# Side-chain edits at the interface of an antibody Fv and a plant prefoldin

The surface covered by the binder consists of a hairpin of strands, the loop leading into it and an adjoining helical face. It belongs to a prefoldin from flowering plants (Mesangiospermae), and the binder is an antibody Fv. All structures are computed, and each change in binding reflects a prediction about the variant's interface rather than a measurement.

Target: MAFTATASSSSGPTNKASAAADPKVGLLRELKSHEIAVDELNHLPSSRAVYQRNGNLFFRMTIQKATAMEQRELDSAKAKLKVLDASS

Starting design: VH: QVQLVQSGAEVKKPGSSVKVSCKASGGTFSIAQISWVRQAPGQGLEWMGWIELTDGDTNYAQKFQGRVIITADESSNTAYMELNSLKSEDTAVYYCAKPLLEPLEPGLYLDLGAFDIWGQGTMVTVSS VL: DIVLTQTPLSLPVSLGDQASISCRSSQSLVNSDGYSYLHWYLQKPGQSPKLLIYKASNRFSGVPDRFSGSGSGTDFTLKISRVEAEDLGVYFCSQSVNNNLITFGAGTKLELK

Predicted starting complex, target first:
């Protein structure tokens, strides 16, 4: 329901020492979230309006801009993962 | 819970203008958008347009283009609807309402265009 | 513009009856996400409209489960399984396929026989 769906980054509020000791877990979770967002945005018509929440404000975005933003975040997460894999 | 509180009833003469206010209060964060919808006595609902409160961007229904001006004061979380060149057929209750935002992903919300919170309405009577 | 035609315009009932209200759209309300952007409101006498159902079949928070919406594309139905006195009023369907072009049906008055 809309009132119960206050989305927050679930990047690990339940994680204690074990998540902090394995940086890969948080990164994989972030990567998956951005993958889902890009996929969902690609199924919306270009005429549908979306809002990005930043702090207490909402900023209207086109589907195209929102998709580009999420794709950039996805690419960034992939690059970070590549670095971690190379150093292990 | 967010509430939308509107200004009081108005009685106007044909050819004049009216400006109705809609103040948002009681929520944990700012309202993204306010729409205006009117209802003539015993009639259905008619969407007039919206304003985005953060940047003041507007969109008007074609029927009201050129007669309606929607503005906002972001610092007070208040939107305004001004209707010019009033005629007797503009007699109606004017509502402000906000769209239901459905979370798509963390921090990203879909504008459903369904109105989940409405103001109490403002009766505007246009008579000679 | 997308025209929404509601039937019946007046629906007299007895308390405890099942009620069924139709909304027919002049064109498809399905977006590319597969959902129909058709919503239902109840306006009780002297009150503002209240959201009941969004995207054809989703009950809004706090709406009793005796209300259900169904349909897709152009034909939609709102059902009330057991009408209560608090359900009396005017029901409107609304569409938002394009966020800049919102329209409403003319309403269906649910009233006592």
């Amino acid at each position: 329901m809309a009132f119960t769906a206050t989305a927050s980054s679930s990047s690990g509020p339940t994680n204690k020492a074990s998540a902090a000791a394995d940086p890969k877990v948080g990164l994989l979770r972030e990567l998956k979230s951005h993958e889902i967002a890009v996929d969902e945005l690609n199924h919306l018509p270009s005429s549908r309006a979306v809002y990005q929440r930043n702090g207490n404000l909402f900023f209207r975005m086109t589907i195209q801009k929102a998709t580009a933003m999420e794709q950039r975040e996805l690419d960034s997460a992939k690059a970070k993962l590549k670095v971690l894999d190379a150093s292990s | 819970q967010v509430q939308l509180v509107q200004s009081g009833a108005e009685v106007k003469k044909p050819g004049s203008s009216v400006k109705v206010s809609c103040k948002a209060s009681g929520g944990t964060f700012s309202i993204a958008q306010i729409s205006w919808v009117r209802q003539a006595p015993g009639q259905g609902l008619e969407w007039m347009g919206w304003i985005e409160l953060t940047d003041g961007d507007t969109n008007y229904a074609q029927k009201f283009q050129g007669r309606v001006i929607i503005t906002a004061d972001e610092s007070s979380n208040t939107a305004y609807m001004e209707l010019n060149s009033l005629k007797s057929e503009d007699t109606a209750v004017y509502y402000c309402a906000k769209p239901l935002l459905e979370p798509l992903e963390p921090g990203l919300y879909l504008d459903l265009g369904a109105f989940d919170i409405w103001g109490q309405g403002t009766m505007v009577t246009v008579s000679s | 513009d997308i025209v929404l035609t509601q039937t019946p315009l007046s629906l007299p009932v007895s308390l405890g009856d099942q009620a069924s209200i139709s909304c027919r759209s002049s064109q498809s309300l399905v977006n590319s996400d597969g959902y129909s952007y058709l919503h239902w409101y109840l306006q009780k006498p002297g009150q503002s409209p209240k959201l009941l159902i969004y995207k054809a079949s989703n009950r809004f928070s706090g709406v009793p489960d005796r209300f259900s919406g169904s349909g897709s594309g152009t034909d939609f139905t709102l059902k009330i399984s057991r009408v209560e006195a608090e359900d009396l009023g005017v029901y409107f369907c609304s569409q938002s396929v394009n966020n800049n072009l919102i329209t409403f049906g003319a309403g269906t008055k649910l009233e006592l026989k």

Binder residues carry the prefix HC (heavy chain) or LC (light chain), and numbering runs sequentially along each chain rather than following an antibody scheme. At the start, CDR-H3 lies along target R48 to R53, CDR-H1 and CDR-H2 reach target N56 to R60, and the light chain covers target H43 to A49. Each variant is built on, and compared with, the baseline, meaning the best design so far.

## The heavy-chain loops around the target hairpin

With HC G113D in place, predicted binding falls. The CDR-H3 glycine only grazes target R48, whereas aspartate forms a salt bridge with it. Elsewhere, HC D57 gains a salt bridge with target R60, but HC T54 loses target F58 and F59, and HC L104 loses target E40. The new charge pairs may not repay the rearrangement needed to fit a side chain here, and the edit is dropped.

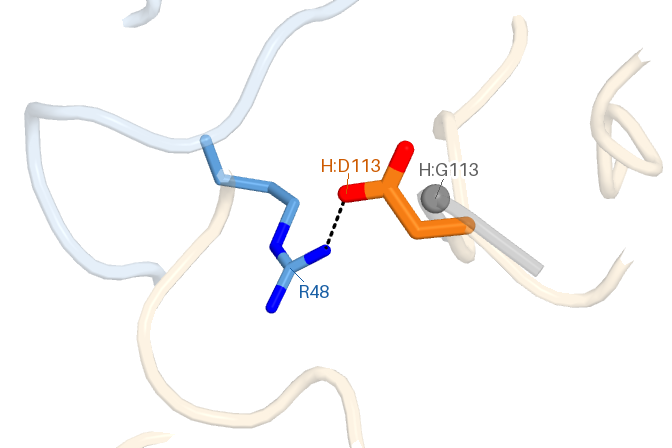
HC G113D beside target R48, with the old side chain in gray, the new one in orange and target residues in blue. Each close-up shows one of several predicted models, with close polar atoms joined by dashes; the text follows the consensus of the predictions, so the two can differ.

Binding is next examined for HC F29Y with HC I31V, both in CDR-H1, and the prediction is parity with the baseline. Phenylalanine rests on target N56, and tyrosine extends the contact to target R53 and F58. Neither residue at HC position 31 engages the target consistently. The broader aromatic contact brings no evident benefit, so neither edit is kept.

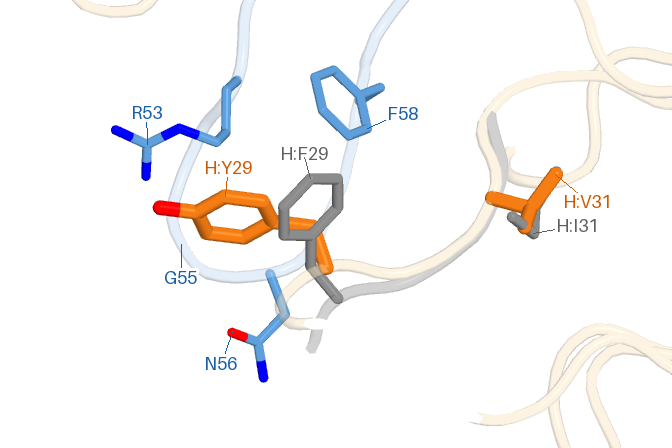
HC F29Y and HC I31V, shown with target R53, G55, N56 and F58.

Should HC L101I and HC L108Q be adopted, the target is expected to be held far more weakly. In the baseline CDR-H3, HC L101 lies against target Y51 and F58, and HC L108 against target L41 and Q52. The variant cannot be placed reliably on the target, so its contacts are unknown. Altered branching at one site or added polarity at the other could spoil the hydrophobic fit, and both leucines stay.

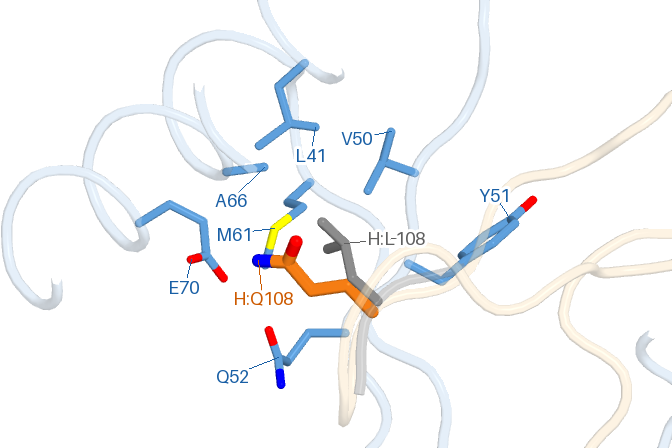
HC L108Q among target L41, V50, Q52, A66 and E70.

With HC E52W in CDR-H2, modelled binding falls. Glutamate sits against target Y51 and R60, and tryptophan also covers target F58 and F59. HC D55 and HC D57 gain salt bridges with target R60, but HC T54 loses its hold on target F58 and F59. The bulky ring plausibly displaces its neighbour, and it is not retained.

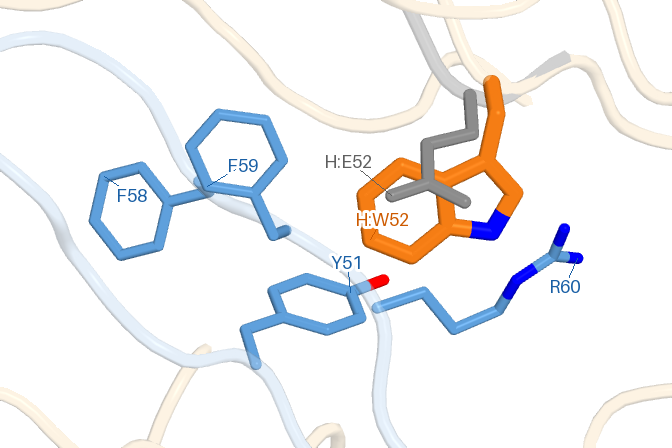
HC E52W with target Y51, F58, F59 and R60.

For the variant combining HC T28N and HC F29S, computed binding is on a par with the baseline. HC position 28 trades a glancing contact with target N56 for one with target R53, while serine gives up the ring's packing on target N56. The backbone hydrogen bond from HC S30 to target N56 also goes, and HC E74 meets target L57. This edge of CDR-H1 appears adaptable, and the baseline stands.

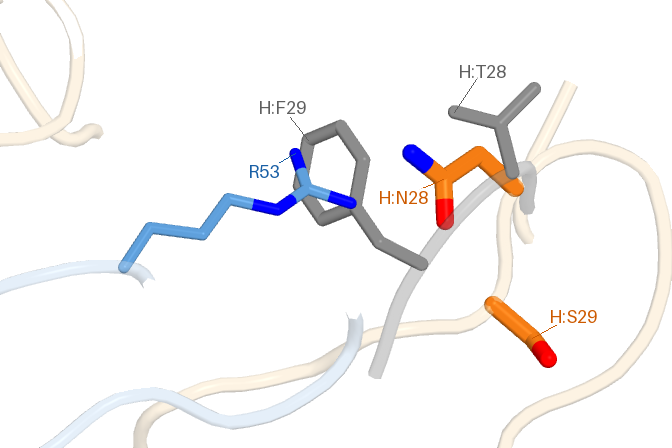
HC T28N and HC F29S near target R53, with the old binder laid onto the new pose.

Should HC E105W be adopted, a weaker hold on the target is predicted. The CDR-H3 glutamate touches target I36 and A37 and lies close to the like charge of target E40. Tryptophan removes that repulsion and settles on target A37, E40 and L41, while HC L104 loses target E40. A large aromatic group may be a poor match for this partly acidic helical face, and the edit is set aside.

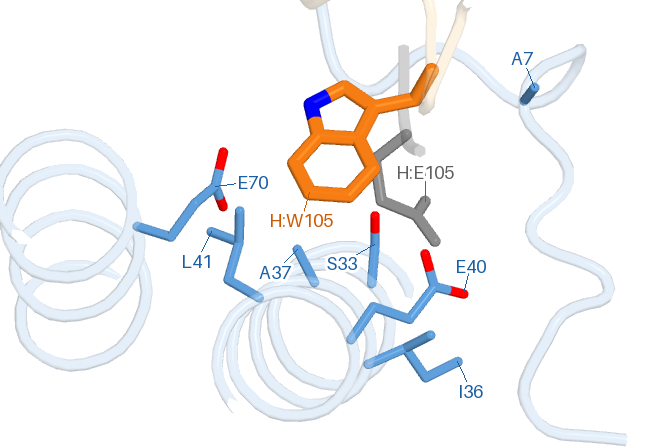
HC E105W with target I36, A37, E40 and L41.

With HC F29W and HC Y109I in place, predicted binding falls sharply. Tryptophan still touches target N56, and the CDR-H3 isoleucine keeps the tyrosine's backbone hydrogen bond to target Y51 and its packing on target R53 and F58. Nearby, HC Q33 and HC T54 lose hydrogen bonds to target Y51 and F58, respectively. These changes hardly explain so large a drop. Since HC position 29 tolerates other substitutions, loss of the flat tyrosine ring is the likelier cause, although no variant isolates it. Both edits are discarded.

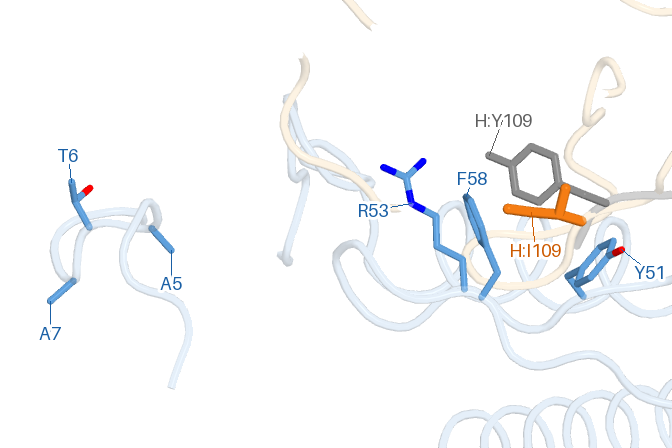
HC Y109I with target Y51, R53 and F58.

Binding is examined for HC S30R with HC D111N, and the computed result is a gain over the baseline. In CDR-H1, arginine keeps the backbone hydrogen bond with target N56 and adds packing on target L57. In CDR-H3, asparagine preserves the backbone bonds to target R48 and A49 and adds a hydrogen bond to target Y51, which loses its bond to HC Q33. HC D55 and HC D57 form salt bridges with target R60, though they also do so in poorer variants. The longer side chain, the neutral amide or both may account for the gain, and the pair enters the baseline.

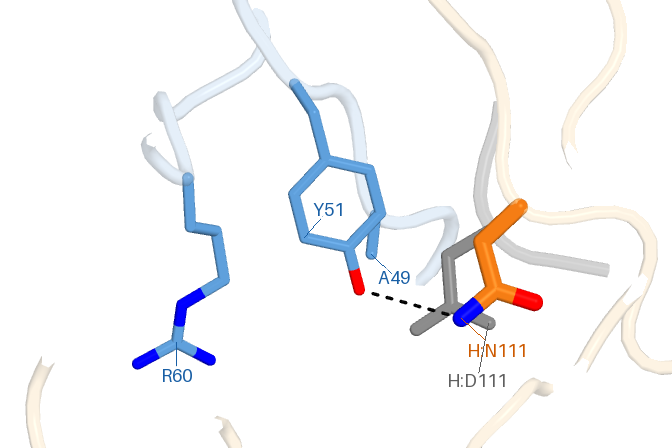
HC D111N with target A49, Y51 and R60.

## CDR-H3 against the target's loop and helices

With HC L110T and LC N31T in place, predicted binding stays level. The CDR-H3 leucine's hydrophobic contact with target L44 gives way to a hydrogen bond from threonine to the backbone of target A49. In CDR-L1, either residue rests on target P45. LC N99 gains hydrogen bonds to target S47 and R48, while HC N111 loses those to target R48 and Y51. The exchanges seem to cancel, and neither edit is carried forward.

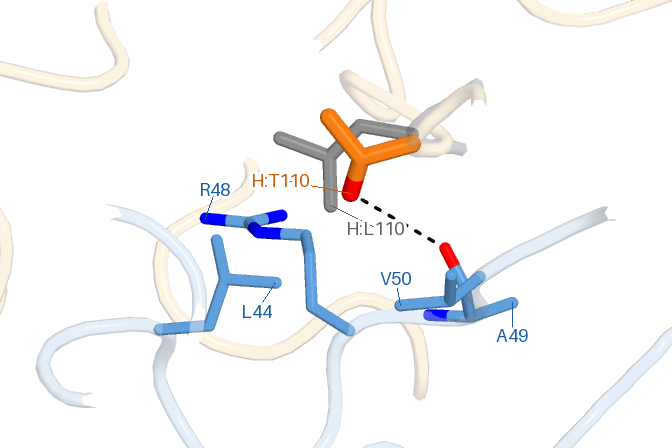
HC L110T with target L44, R48, A49 and V50.

For HC G107H, the modelled result is binding about equal to the baseline's. This CDR-H3 position pairs with target R53 through the backbone, which histidine does just as glycine did. HC L108 picks up target A66, and HC E105 leaves target A37. There is apparently room for a side chain but little for it to do, so glycine remains.

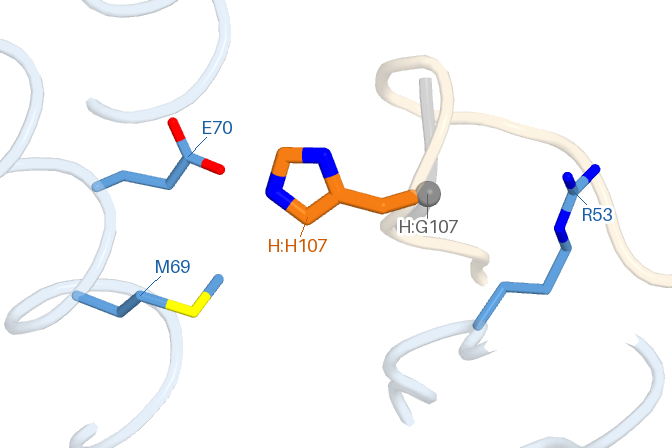
HC G107H with target R53, M69 and E70.

Should HC E105R be adopted, the target is predicted to be held more tightly. In the current baseline, glutamate hydrogen-bonds to target S33 and H34 and touches target A37, but it also sits near the negative charge of target E70. Arginine gives up those contacts and forms a salt bridge with target E70, while HC L108 gains packing on target Q52. Because tryptophan also removed the acid yet fared worse on the earlier baseline, the benefit probably comes from supplying a complementary charge. The edit joins the baseline.

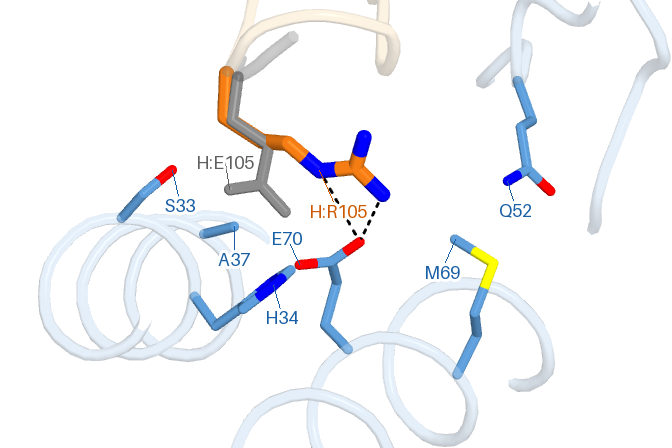
HC E105R with target S33, H34, A37 and E70.

## The flanking heavy-chain loops and the light-chain side

With HC T54S in CDR-H2, computed binding is essentially unchanged. Threonine hydrogen-bonds to the backbone of target F58, whereas serine lies against target F59 instead. That hydrogen bond therefore seems dispensable here, which cautions against blaming earlier losses on its disappearance alone. The baseline keeps threonine.

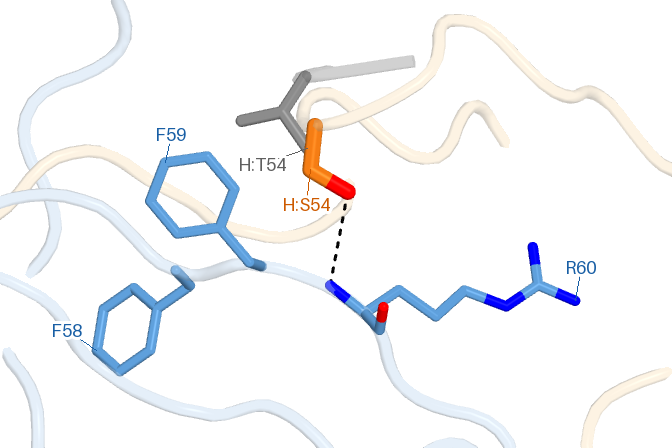
HC T54S with target F58, F59 and R60, the old binder laid onto the new pose.

The LC N98E variant is predicted to bind on a par with the baseline. Both asparagine and glutamate at this CDR-L3 position merely brush target S47, so the added charge has no evident partner. HC T54 again loses its hydrogen bond to target F58 without apparent cost. The edit is not taken up.

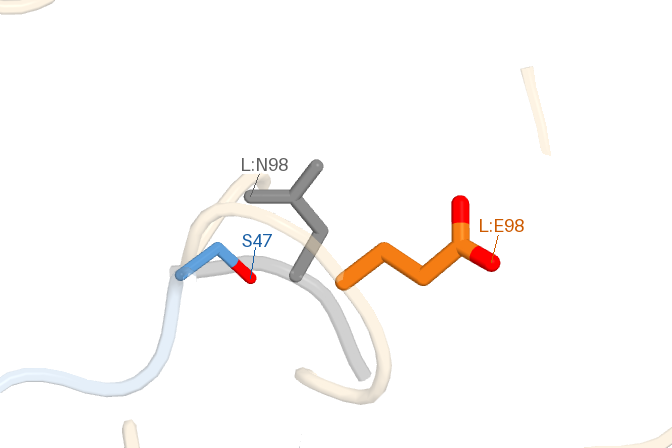
LC N98E beside target S47.

Should HC F29Y and HC T54S be adopted together, the target is expected to be held about equally tightly. Phenylalanine in this baseline already covers target R53, N56 and F58, and tyrosine does the same. Serine loses the hydrogen bond to target F58 and only skims that strand, while HC Y109 gains a hydrogen bond to target R53. The outcome agrees with the earlier variants carrying these conservative edits, and the baseline is unchanged.

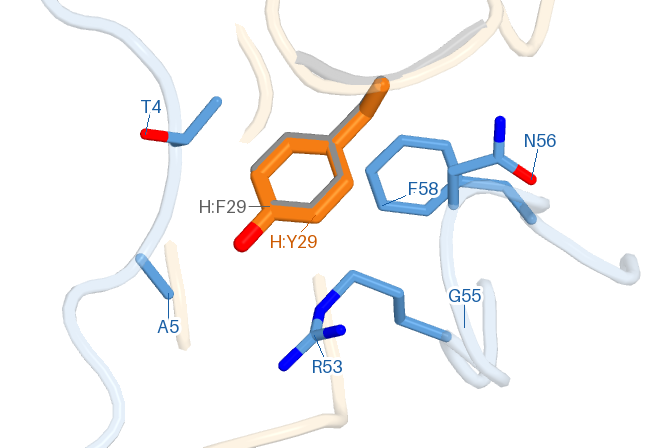
HC F29Y with target R53, N56 and F58, the old binder laid onto the new pose.

With HC I31V and LC N31A in place, modelled binding holds steady. HC position 31 still makes no lasting contact. The light-chain alanine forfeits asparagine's packing on target P45 and its hydrogen bond to target R48, and the backbone bond from HC L112 to that arginine also disappears. The remaining partners of target R48 may be enough to hold it. Neither edit is kept.

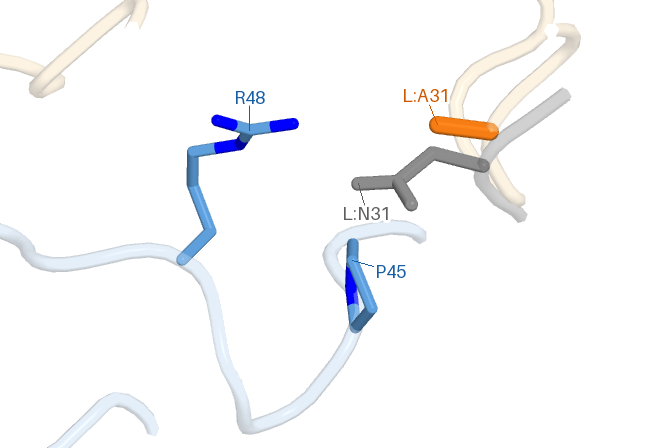
LC N31A with target P45 and R48.

Binding is examined for HC G113D with LC N99R, and the prediction is parity with the baseline. Aspartate again forms a salt bridge with target R48, which glycine scarcely reaches. The CDR-L3 arginine still rests on target R48, but it loses asparagine's hydrogen bond to the backbone of target A49 and brings positive charge near target R48 and R60. The new acid and base may offset each other, although the changed baseline could also explain why HC G113D fared worse alone. The pair is not retained.

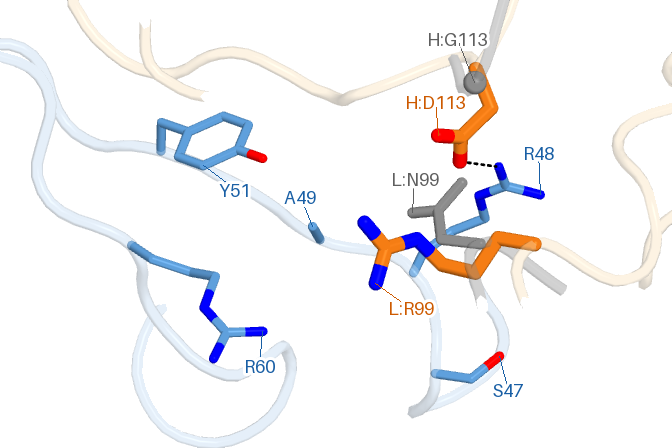
LC N99R and HC G113D with target S47, R48, A49, Y51 and R60.

Should HC E52D and LC N99R be adopted, the predicted hold on the target weakens. The shorter CDR-H2 acid keeps glutamate's hydrogen bond to target Y51 and forms a salt bridge with target R60. The light-chain arginine bonds to the backbone of target S47 instead of A49 and approaches the like charge of target R60. Meanwhile, HC N111 loses its hydrogen bond to target Y51, and HC D57 its packing on target R60. Either edit could be disturbing this polar network, and both are dropped.

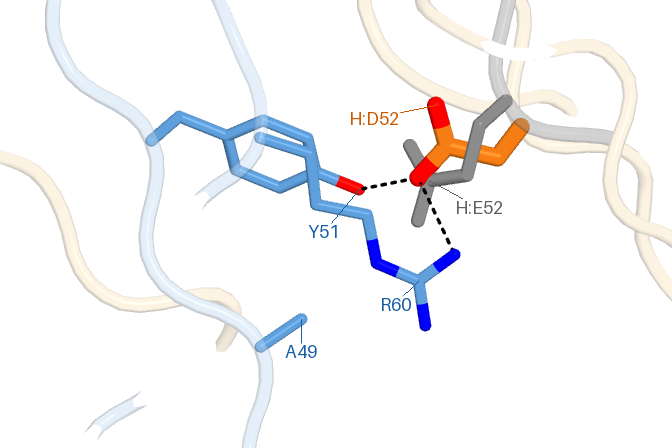
HC E52D with target A49, Y51 and R60.

## The interface as a whole

The best design overall carries HC S30R, HC E105R and HC D111N. Its interface is modelled with confidence, and it is predicted to bind better than the starting design.

Final design: VH: QVQLVQSGAEVKKPGSSVKVSCKASGGTFRIAQISWVRQAPGQGLEWMGWIELTDGDTNYAQKFQGRVIITADESSNTAYMELNSLKSEDTAVYYCAKPLLEPLRPGLYLNLGAFDIWGQGTMVTVSS VL: DIVLTQTPLSLPVSLGDQASISCRSSQSLVNSDGYSYLHWYLQKPGQSPKLLIYKASNRFSGVPDRFSGSGSGTDFTLKISRVEAEDLGVYFCSQSVNNNLITFGAGTKLELK

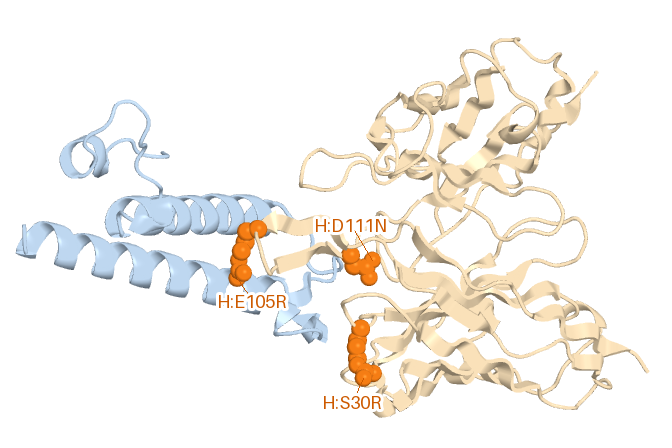
The final complex, with the target in pale blue, the binder in pale orange and the side chains that differ from the start as orange spheres.

The predictions favor a CDR-H3 that pairs its backbone with target A49, Y51 and R53 and lays hydrophobic side chains over the hairpin. HC L101, HC L108 and HC Y109 are best preserved, since the largest predicted losses involve them, although always in paired edits. HC position 105 favors a long, positive side chain able to reach target E70. Arginine at HC position 30, against target L57, and asparagine at HC position 111, bonded to target Y51, are favored as a pair. The preferred design also surrounds target R60 with CDR-H2 acids and offers backbone hydrogen bonds to target R48.

The substitutions tried at HC positions 28, 31, 54, 107 and 110 and LC positions 31 and 98 make little predicted difference, as does tyrosine or serine at HC position 29. The predictions disfavor tryptophan at HC positions 52 and 105, aspartate alone at HC position 113, and HC E52D combined with LC N99R. They favor matching local charge while preserving the existing fit, because extra bulk or a new salt bridge does not by itself ensure better predicted binding.